Biochemist: The target is a type II toxin-antitoxin system VapC family toxin from bacteria: MSGKILLDTNAVIYALNGGLILPSADYSISIITEIELFSYSKLTDFERDNIKKLLSHFKILNISEEIKDMPIEIRKNYGIKLPDSIICATALVNDSILISNDKQLSKIDGLSVLSLENFLNE

The starting binder is a nanobody, numbered sequentially along its chain: EVQLVESGGGLVQAGGSLRLFCAASGFTLSSYLTAWLRQAPGKRREWVALITKNDVTAYADSVKDRFTISRDNAKNTVSLQMNSLKPEDTAIYFCARYDPGNEVLWGQGTQVTVSS

Predicted structure:
Amino acid sequence: MSGKILLDTNAVIYALNGGLILPSADYSISIITEIELFSYSKLTDFERDNIKKLLSHFKILNISEEIKDMPIEIRKNYGIKLPDSIICATALVNDSILISNDKQLSKIDGLSVLSLENFLNE
Amino acid sequence: EVQLVESGGGLVQAGGSLRLFCAASGFTLSSYLTAWLRQAPGKRREWVALITKNDVTAYADSVKDRFTISRDNAKNTVSLQMNSLKPEDTAIYFCARYDPGNEVLWGQGTQVTVSS
């Protein structure tokens, strides 16, 4: 699938644990998702290597100057925690479809959210 | 009532073009993520193209550069321009509206048949 697809942290975890084959697409993640994945205190060296292999296929998007105020507004207007607000802002700035099972994120103005189930056409 | 109605399907020769339309009634299409999917005989339903509330588009690799999804807000329609058609594009084409709660509103579908 051509088009920018941004996965939230839980969607990446699902791909790692479930062994599901993601459709061919231009995948990206926020740097927040990378930090969250590697910050897991119980990671073995094997699991760490598997994360690195998966992420080598994704574009990792930094927190850009364009999104300085956007996470602040998202948190204030929708009551969303900081990591998720940065992920949502990253999707907005990069014109990406956010893959997330969190229904609350669909309420954010301008953000297009698709559940993992619907993205996989299940 | 809330519904989607597809039209514009038909028989076309390989290399030809066809334009599908999806008309919405009872709601405003521009408030939702809308997609075209297709199902060939004996195959699983697959993504073709989608358009977001903000006009972000995505396409299946098999149709990229040949198909174009667009939305006409004044007519409350989404269309699919299909160029350079191949026999493997033969399928029933469905329009779908995606809701936040995993709910999907489906049209009845329109048949596209591409002869060699």
């Amino acid at each position: 699938m051509s088009g920018k697809i941004l996965l939230d942290t839980n969607a990446v975890i699902y791909a790692l644990n479930g062994g599901l084959i993601l459709p061919s697409a231009d995948y990206s993640i926020s740097i927040i998702t990378e930090i969250e994945l590697f910050s897991y205190s119980k990671l073995t060296d094997f699991e760490r290597d598997n994360i690195k292999k998966l992420l080598s296929h994704f574009k990792i998007l930094n927190i850009s100057e364009e999104i300085k105020d956007m996470p602040i507004e998202i948190r204030k207007n929708y009551g969303i925690k900081l990591p998720d607000s940065i992920i949502c802002a990253t999707a907005l700035v990069n014109d990406s479809i956010l893959i997330s099972n969190d229904k609350q994120l669909s309420k954010i103005d301008g953000l297009s959210v698709l559940s993992l189930e619907n993205f996989l056409n299940e | 009532e809330v519904q989607l109605v597809e039209s514009g399907g038909g028989l076309v020769q390989a290399g030809g073009s066809l334009r599908l339309f999806c008309a919405a009634s009872g709601f405003t299409l521009s408030s939702y993520l809308t997609a075209w999917l297709r199902q060939a005989p004996g195959k699983r339903r697959e993504w073709v193209a989608l358009i977001t509330k903000n006009d972000v588009t995505a396409y299946a690799d098999s149709v990229k550069d040949r198909f174009t999804i667009s939305r006409d807000n004044a007519k409350n329609t989404v269309s699919l321009q299909m160029n350079s058609l191949k026999p493997e594009d033969t399928a029933i084409y469905f329009c779908a509206r995606y809701d936040p709660g995993n709910e999907v509103l489906w049209g009845q579908g329109t048949q596209v048949t591409v002869s060699s």

Structural biologist: All the structures, and every judgment that binding rises, falls or holds, are computed rather than measured.

Biochemist: Any binding penalty from N54H/N102Q/V104P in the binder?

Structural biologist: Yes, a large predicted penalty. In CDR2, N54 hydrogen-bonds to the backbone of target G110. In CDR3, N102 hydrogen-bonds to target S115, and V104 grazes target N118. A ring or a longer amide could misplace those bonds, but the variant cannot be placed reliably, so its contacts are unknown.

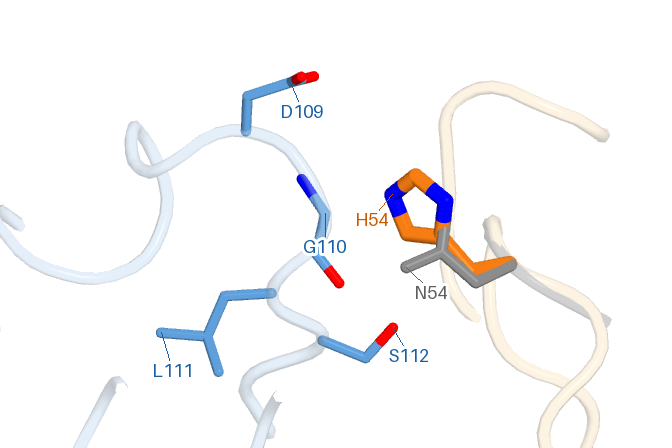
N54H near target G110 and S112, with the old side chain gray, the new one orange and target residues blue. In every panel, a dashed line is a polar contact in that particular model; only those that persist from model to model count as bonds in the text.

Biochemist: Explain what N54H/V56I/E103N does to binding.

Structural biologist: It is predicted to impair binding severely. V56 in CDR2 rests against target D95, while E103 in CDR3 has no lasting partner. The variant's position is uncertain. Both trials so far replace N54, which makes that site a suspect, though only that.

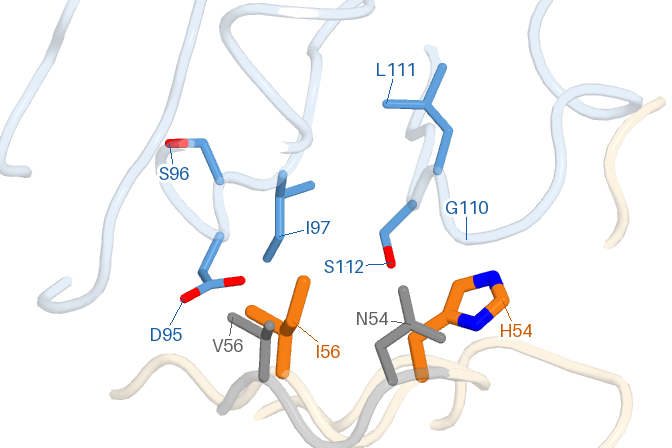
N54H/V56I with target D95, I97 and G110.

Biochemist: Does T57K/Y59H/N102S reduce binding?

Structural biologist: Yes, sharply, in the prediction. In CDR2, T57 skims target G3 and Y59 bonds through its backbone to target S2. Histidine keeps those backbone atoms, whereas serine at 102 may be too short to reach target S115. No dependable pose emerges to test that idea.

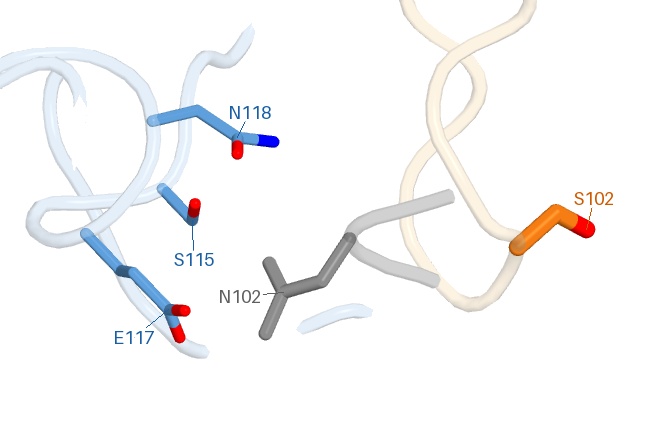
N102S overlaid on the earlier pose, near target S115 and N118.

Biochemist: Is K53E/V56I a gain or a loss?

Structural biologist: Seemingly a loss, by a clear but smaller computed margin. K53 in CDR2 lightly brushes target S106, I108, L111 and S112. Glutamate reverses its charge, and isoleucine adds a carbon at 56, but with the placement unresolved neither can be blamed.

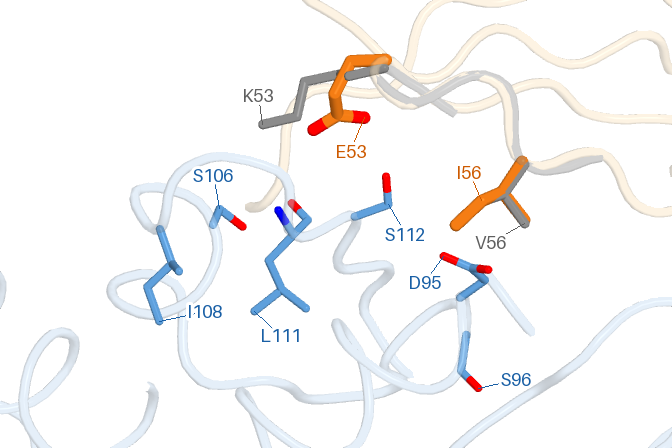
K53E/V56I overlaid on the earlier pose, with target D95, S106 and S112.

Biochemist: Any penalty from L50Y/V56L/Y98R?

Structural biologist: Yes, a heavy one is predicted. L50 in CDR2 meets target I97, and Y98 in CDR3 lies against target L114 and N118. A bulkier ring at 50 and a charge at 98 may suit these largely nonpolar contacts poorly, although the variant has no trustworthy pose.

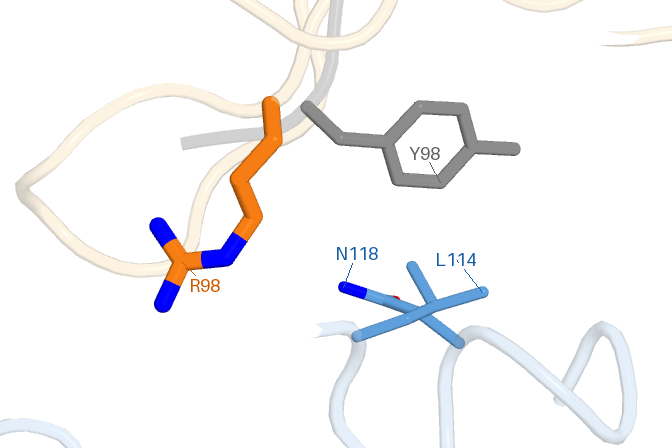
Y98R overlaid on the earlier pose, beside target L114 and N118.

Biochemist: What does N54S/G101S do?

Structural biologist: It greatly impairs modelled binding. Serine at 54 might fall short of the target G110 backbone. At 101 in CDR3, which just reaches target K103, losing glycine limits the loop's flexibility. The complex is too uncertain to tell which matters.

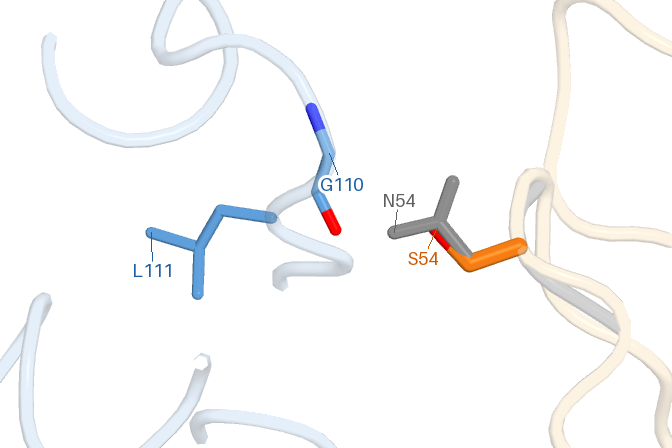
N54S overlaid on the earlier pose, near target G110 and L111.

Biochemist: Does N54I/Y98D/P100V reduce binding?

Structural biologist: Yes, a steep drop is predicted, with no reliable placement. Isoleucine cannot make N54's side-chain hydrogen bond, aspartate swaps a ring for a charge beside target L114, and valine loosens the CDR3 backbone where P100 meets target S106. Any of these could contribute.

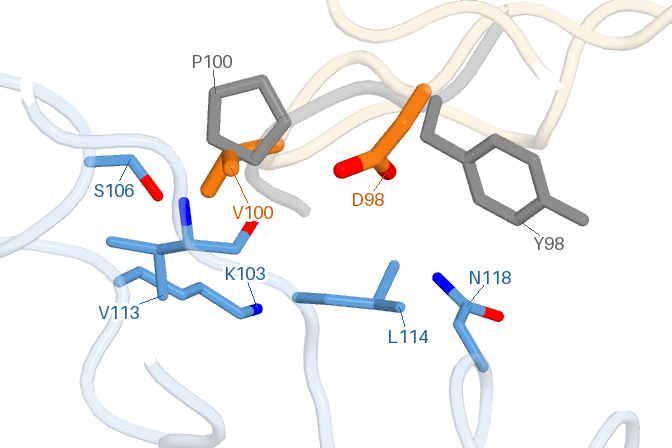
Y98D/P100V overlaid on the earlier pose, with target S106, L114 and N118.

Biochemist: Is T52S/T57I a gain or a loss?

Structural biologist: Seemingly a large gain, by the computation, and it becomes the working design. In CDR2, T52 touches target I97 and S112, while the smaller serine keeps only I97. I57 grazes target K4 instead of G3.

The pose also shifts. Framework W47 gives up target M1, L114 and a hydrogen bond to the F119 backbone, and settles against target I5, P23 and A25. That nonpolar patch plausibly suits tryptophan's broad ring, but neither substitution can take the credit alone.

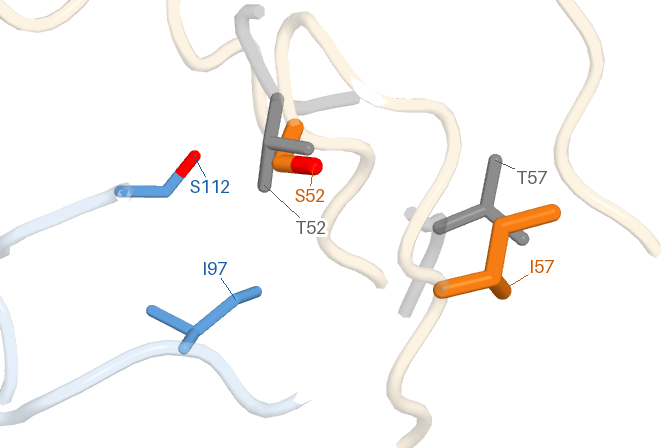
T52S/T57I with target I97 and S112.

Biochemist: Any penalty from adding Y98I/G101N to that?

Structural biologist: Yes, a large computed penalty. I98 keeps target L114 but loses N118, and N101 has no steady partner. Binder N102 gains contact with target S115, including a hydrogen bond to its backbone, apparently without compensating. Tyrosine's longer reach may be what is missing.

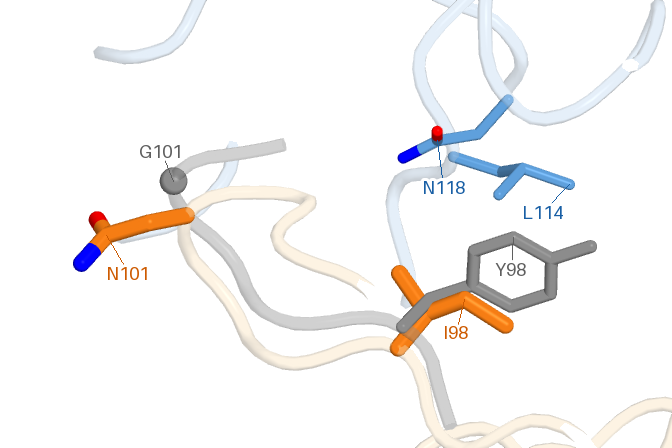
Y98I/G101N with target L114 and N118.

Biochemist: Explain the effect of L50N/Y98H/N102D.

Structural biologist: Predicted binding is badly impaired. In the working design, L50 touches target I97 and L114, and N102's backbone bonds to target N118. Asparagine and histidine bring more polar groups to the hydrophobic contacts, a plausible cost, though the variant's pose is unresolved.

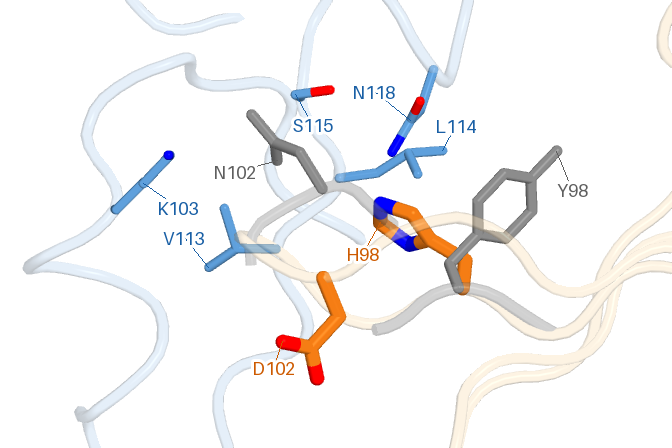
Y98H/N102D overlaid on the earlier pose, near target L114, S115 and N118.

Biochemist: Does N54H/P100K/N102Q reduce binding?

Structural biologist: Yes, greatly, as modelled. N54 still bonds to the target G110 backbone in the working design, and P100 skims target K103 and S106. Lysine there could bring like charges together, but there is no credible pose to confirm it.

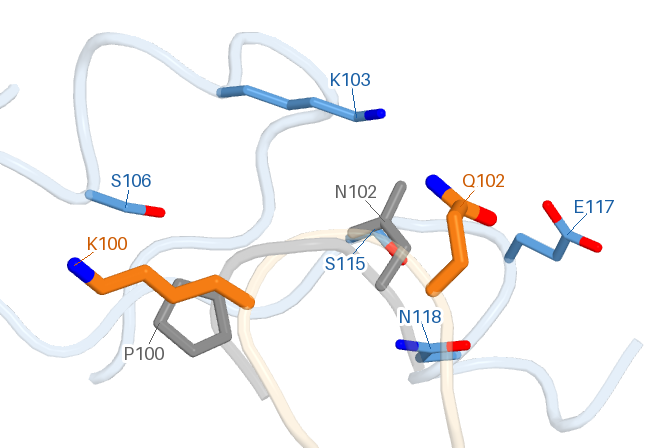
P100K/N102Q with target K103, S106 and N118.

Biochemist: Is N54H/V56I/N102Q a gain or a loss?

Structural biologist: Seemingly a large loss in predicted binding. V56 now lies along target D95, S96 and I97. The substitutions at 56 and 102 each add just one carbon, so histidine is the biggest chemical change. The variant's placement is too uncertain for contacts to explain the drop.

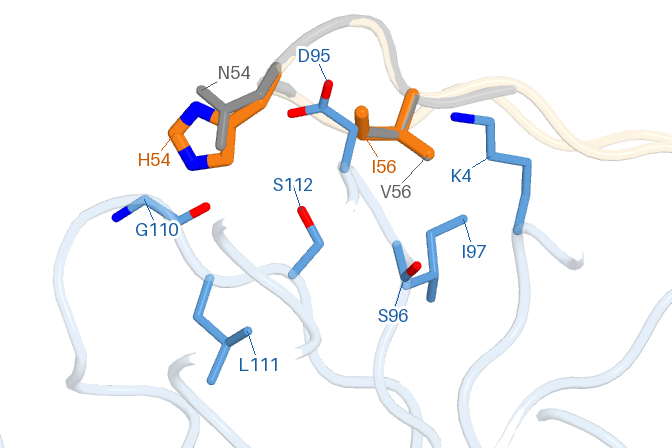
N54H/V56I overlaid on the earlier pose, with target D95, I97 and G110.

Biochemist: Any penalty from V56I/G101D/N102Q?

Structural biologist: None; it's a clear predicted bonus, and these join T52S/T57I in the working design. I56 keeps target D95, S96 and I97, perhaps filling the space better. D101 and Q102 have no steady partners, so a brush with target K103 and the bond to target N118 go, while P100 settles against target S106.

The contacts don't single out a cause. Still, V56I and N102Q are tolerable in this combination, which suggests the previous trial suffered from having N54H, lacking G101D, or both.

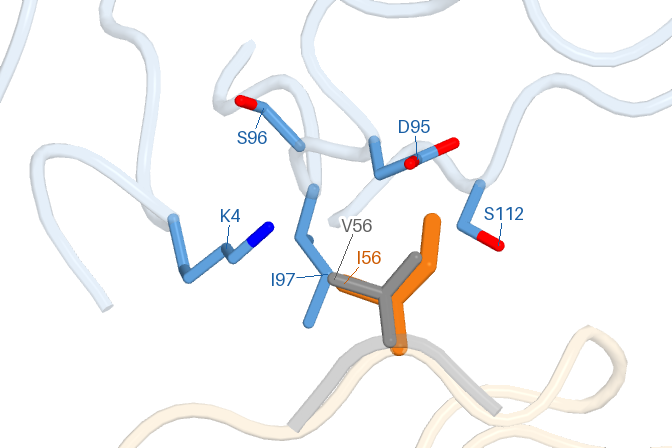
V56I beside target D95, S96 and I97.

Biochemist: What does A58Y/Y59L do?

Structural biologist: It strongly impairs predicted binding. A58 in CDR2 touches target I5. Tyrosine keeps that, adds target A25 and hydrogen-bonds to the target S24 backbone. Position 59 trades a light touch on target A25 for M1 and S2, and I57 gains a backbone bond to target G3.

However, W47 loses target I5 and A25, and framework D61 loses its backbone bond to target S24. The new ring seems to compete for the same partners, so its contacts may displace more useful ones.

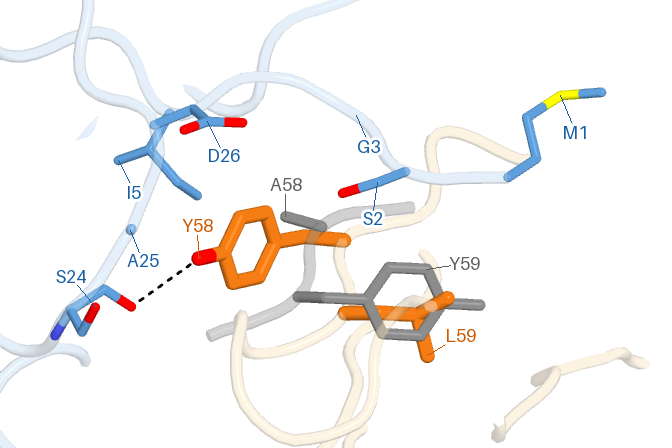
A58Y/Y59L with target S2, I5, S24 and A25.

Biochemist: Does P100K/V104P reduce binding?

Structural biologist: Yes, the model has it falling a long way. K100 still meets target S106, and P104 sits more closely against target N118 than valine does, so the contacts don't explain this. Moving a proline may disturb CDR3's preferred shape.

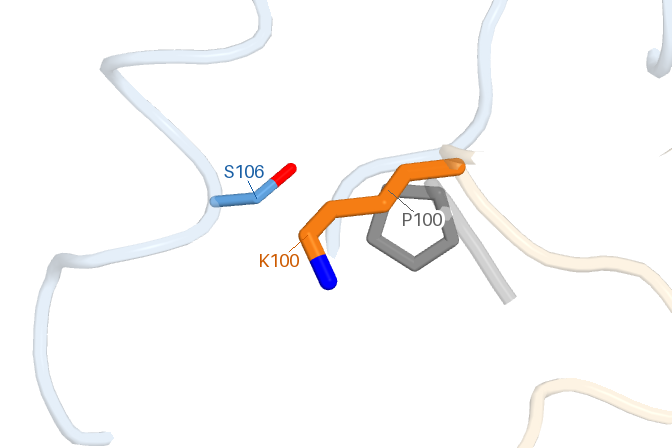
P100K beside target S106.

Biochemist: Is K53E/N54H a gain or a loss?

Structural biologist: Seemingly a large computed loss. In the working design, K53 only grazes target S112, while N54 rests on target G110 and hydrogen-bonds to target S112. Histidine may fit that spot less well than a compact amide, but the variant has no reliable pose.

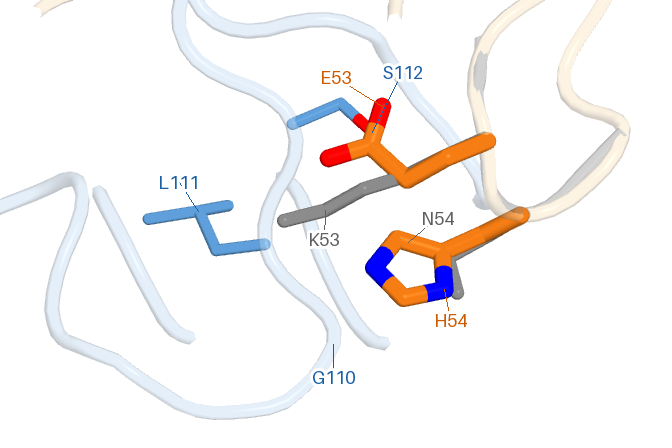
K53E/N54H overlaid on the earlier pose, near target G110, L111 and S112.

Biochemist: Any penalty from K53E/N54H/D55N?

Structural biologist: Yes, again a large predicted penalty. D55 in CDR2 has no stable target partner. Neutralizing it offsets some of the negative charge from K53E, yet the placement stays uncertain, so extra charge alone seems an unlikely explanation.

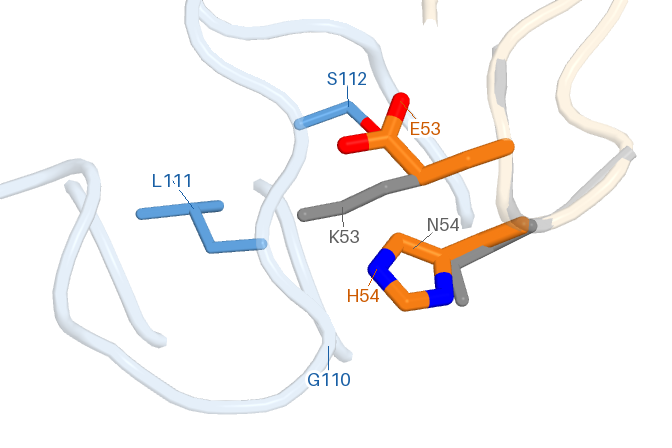
K53E/N54H from this variant overlaid on the earlier pose, with target G110 and S112.

Biochemist: Explain what K53E/N54H/P100K does.

Structural biologist: It severely impairs modelled binding, and the nanobody takes a different pose. E53 skims target N62 and I63, H54 meets target S64 and E65, and K100 lies against target I60 and N62, bonding to N62 through its backbone. All three leave their former partners, so these contacts probably reflect a poorer alternative site.

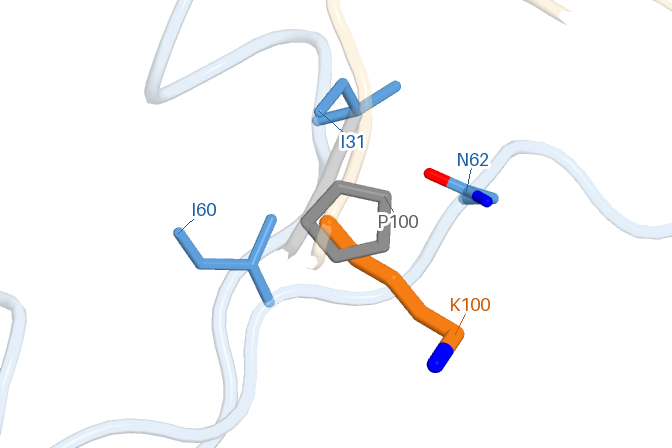
P100K with the old binder overlaid on the new pose, near target I31, I60 and N62.

Biochemist: Which design is best overall?

Structural biologist: The one carrying T52S/V56I/T57I/G101D/N102Q. It is predicted to bind far better than the start, although confidence in its interface is only moderate.

Its sequence is: EVQLVESGGGLVQAGGSLRLFCAASGFTLSSYLTAWLRQAPGKRREWVALISKNDIIAYADSVKDRFTISRDNAKNTVSLQMNSLKPEDTAIYFCARYDPDQEVLWGQGTQVTVSS

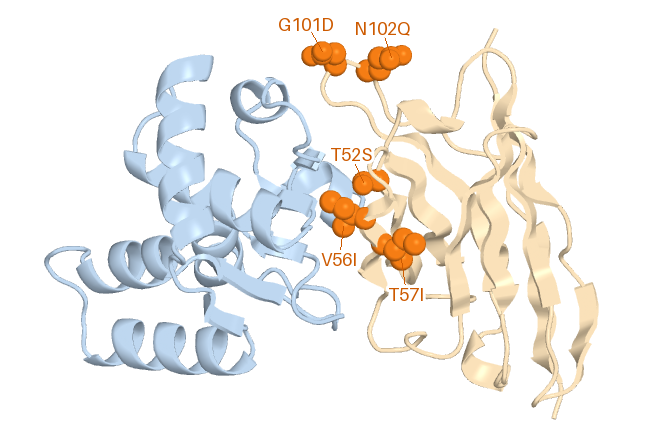
The whole final complex, with the target pale blue, the binder pale orange and side chains that differ from the start as orange spheres.

Biochemist: What does this target want from a binder?

Structural biologist: The predictions favor hydrophobic cover for two patches. Target I97, in a strand, is surrounded by binder L33, L50, the small S52 and I56. Target I5, P23, A25 and F119 take the large ring of framework W47, with little A58 alongside.

Around these, they favor compact polar groups, with S52 and N54 hydrogen-bonding to target S112. In CDR3, aromatic Y98 spans target L114 and N118 and hydrogen-bonds to target N121, while P100 meets target S106. Positions 101 and 102 can do without steady contacts.

The framework supplies further polar links. R44 and K64 form salt bridges with target E122 and D26 respectively, and D61 hydrogen-bonds to target S24 and A25, despite sitting near the like charge of target D26.

The predictions argue against replacing N54, Y98 or P100, putting polar groups at 50, or adding bulk at 58 that crowds W47. Every such variant fares much worse, but each carries other substitutions too, so these cautions are inferences about the individual positions.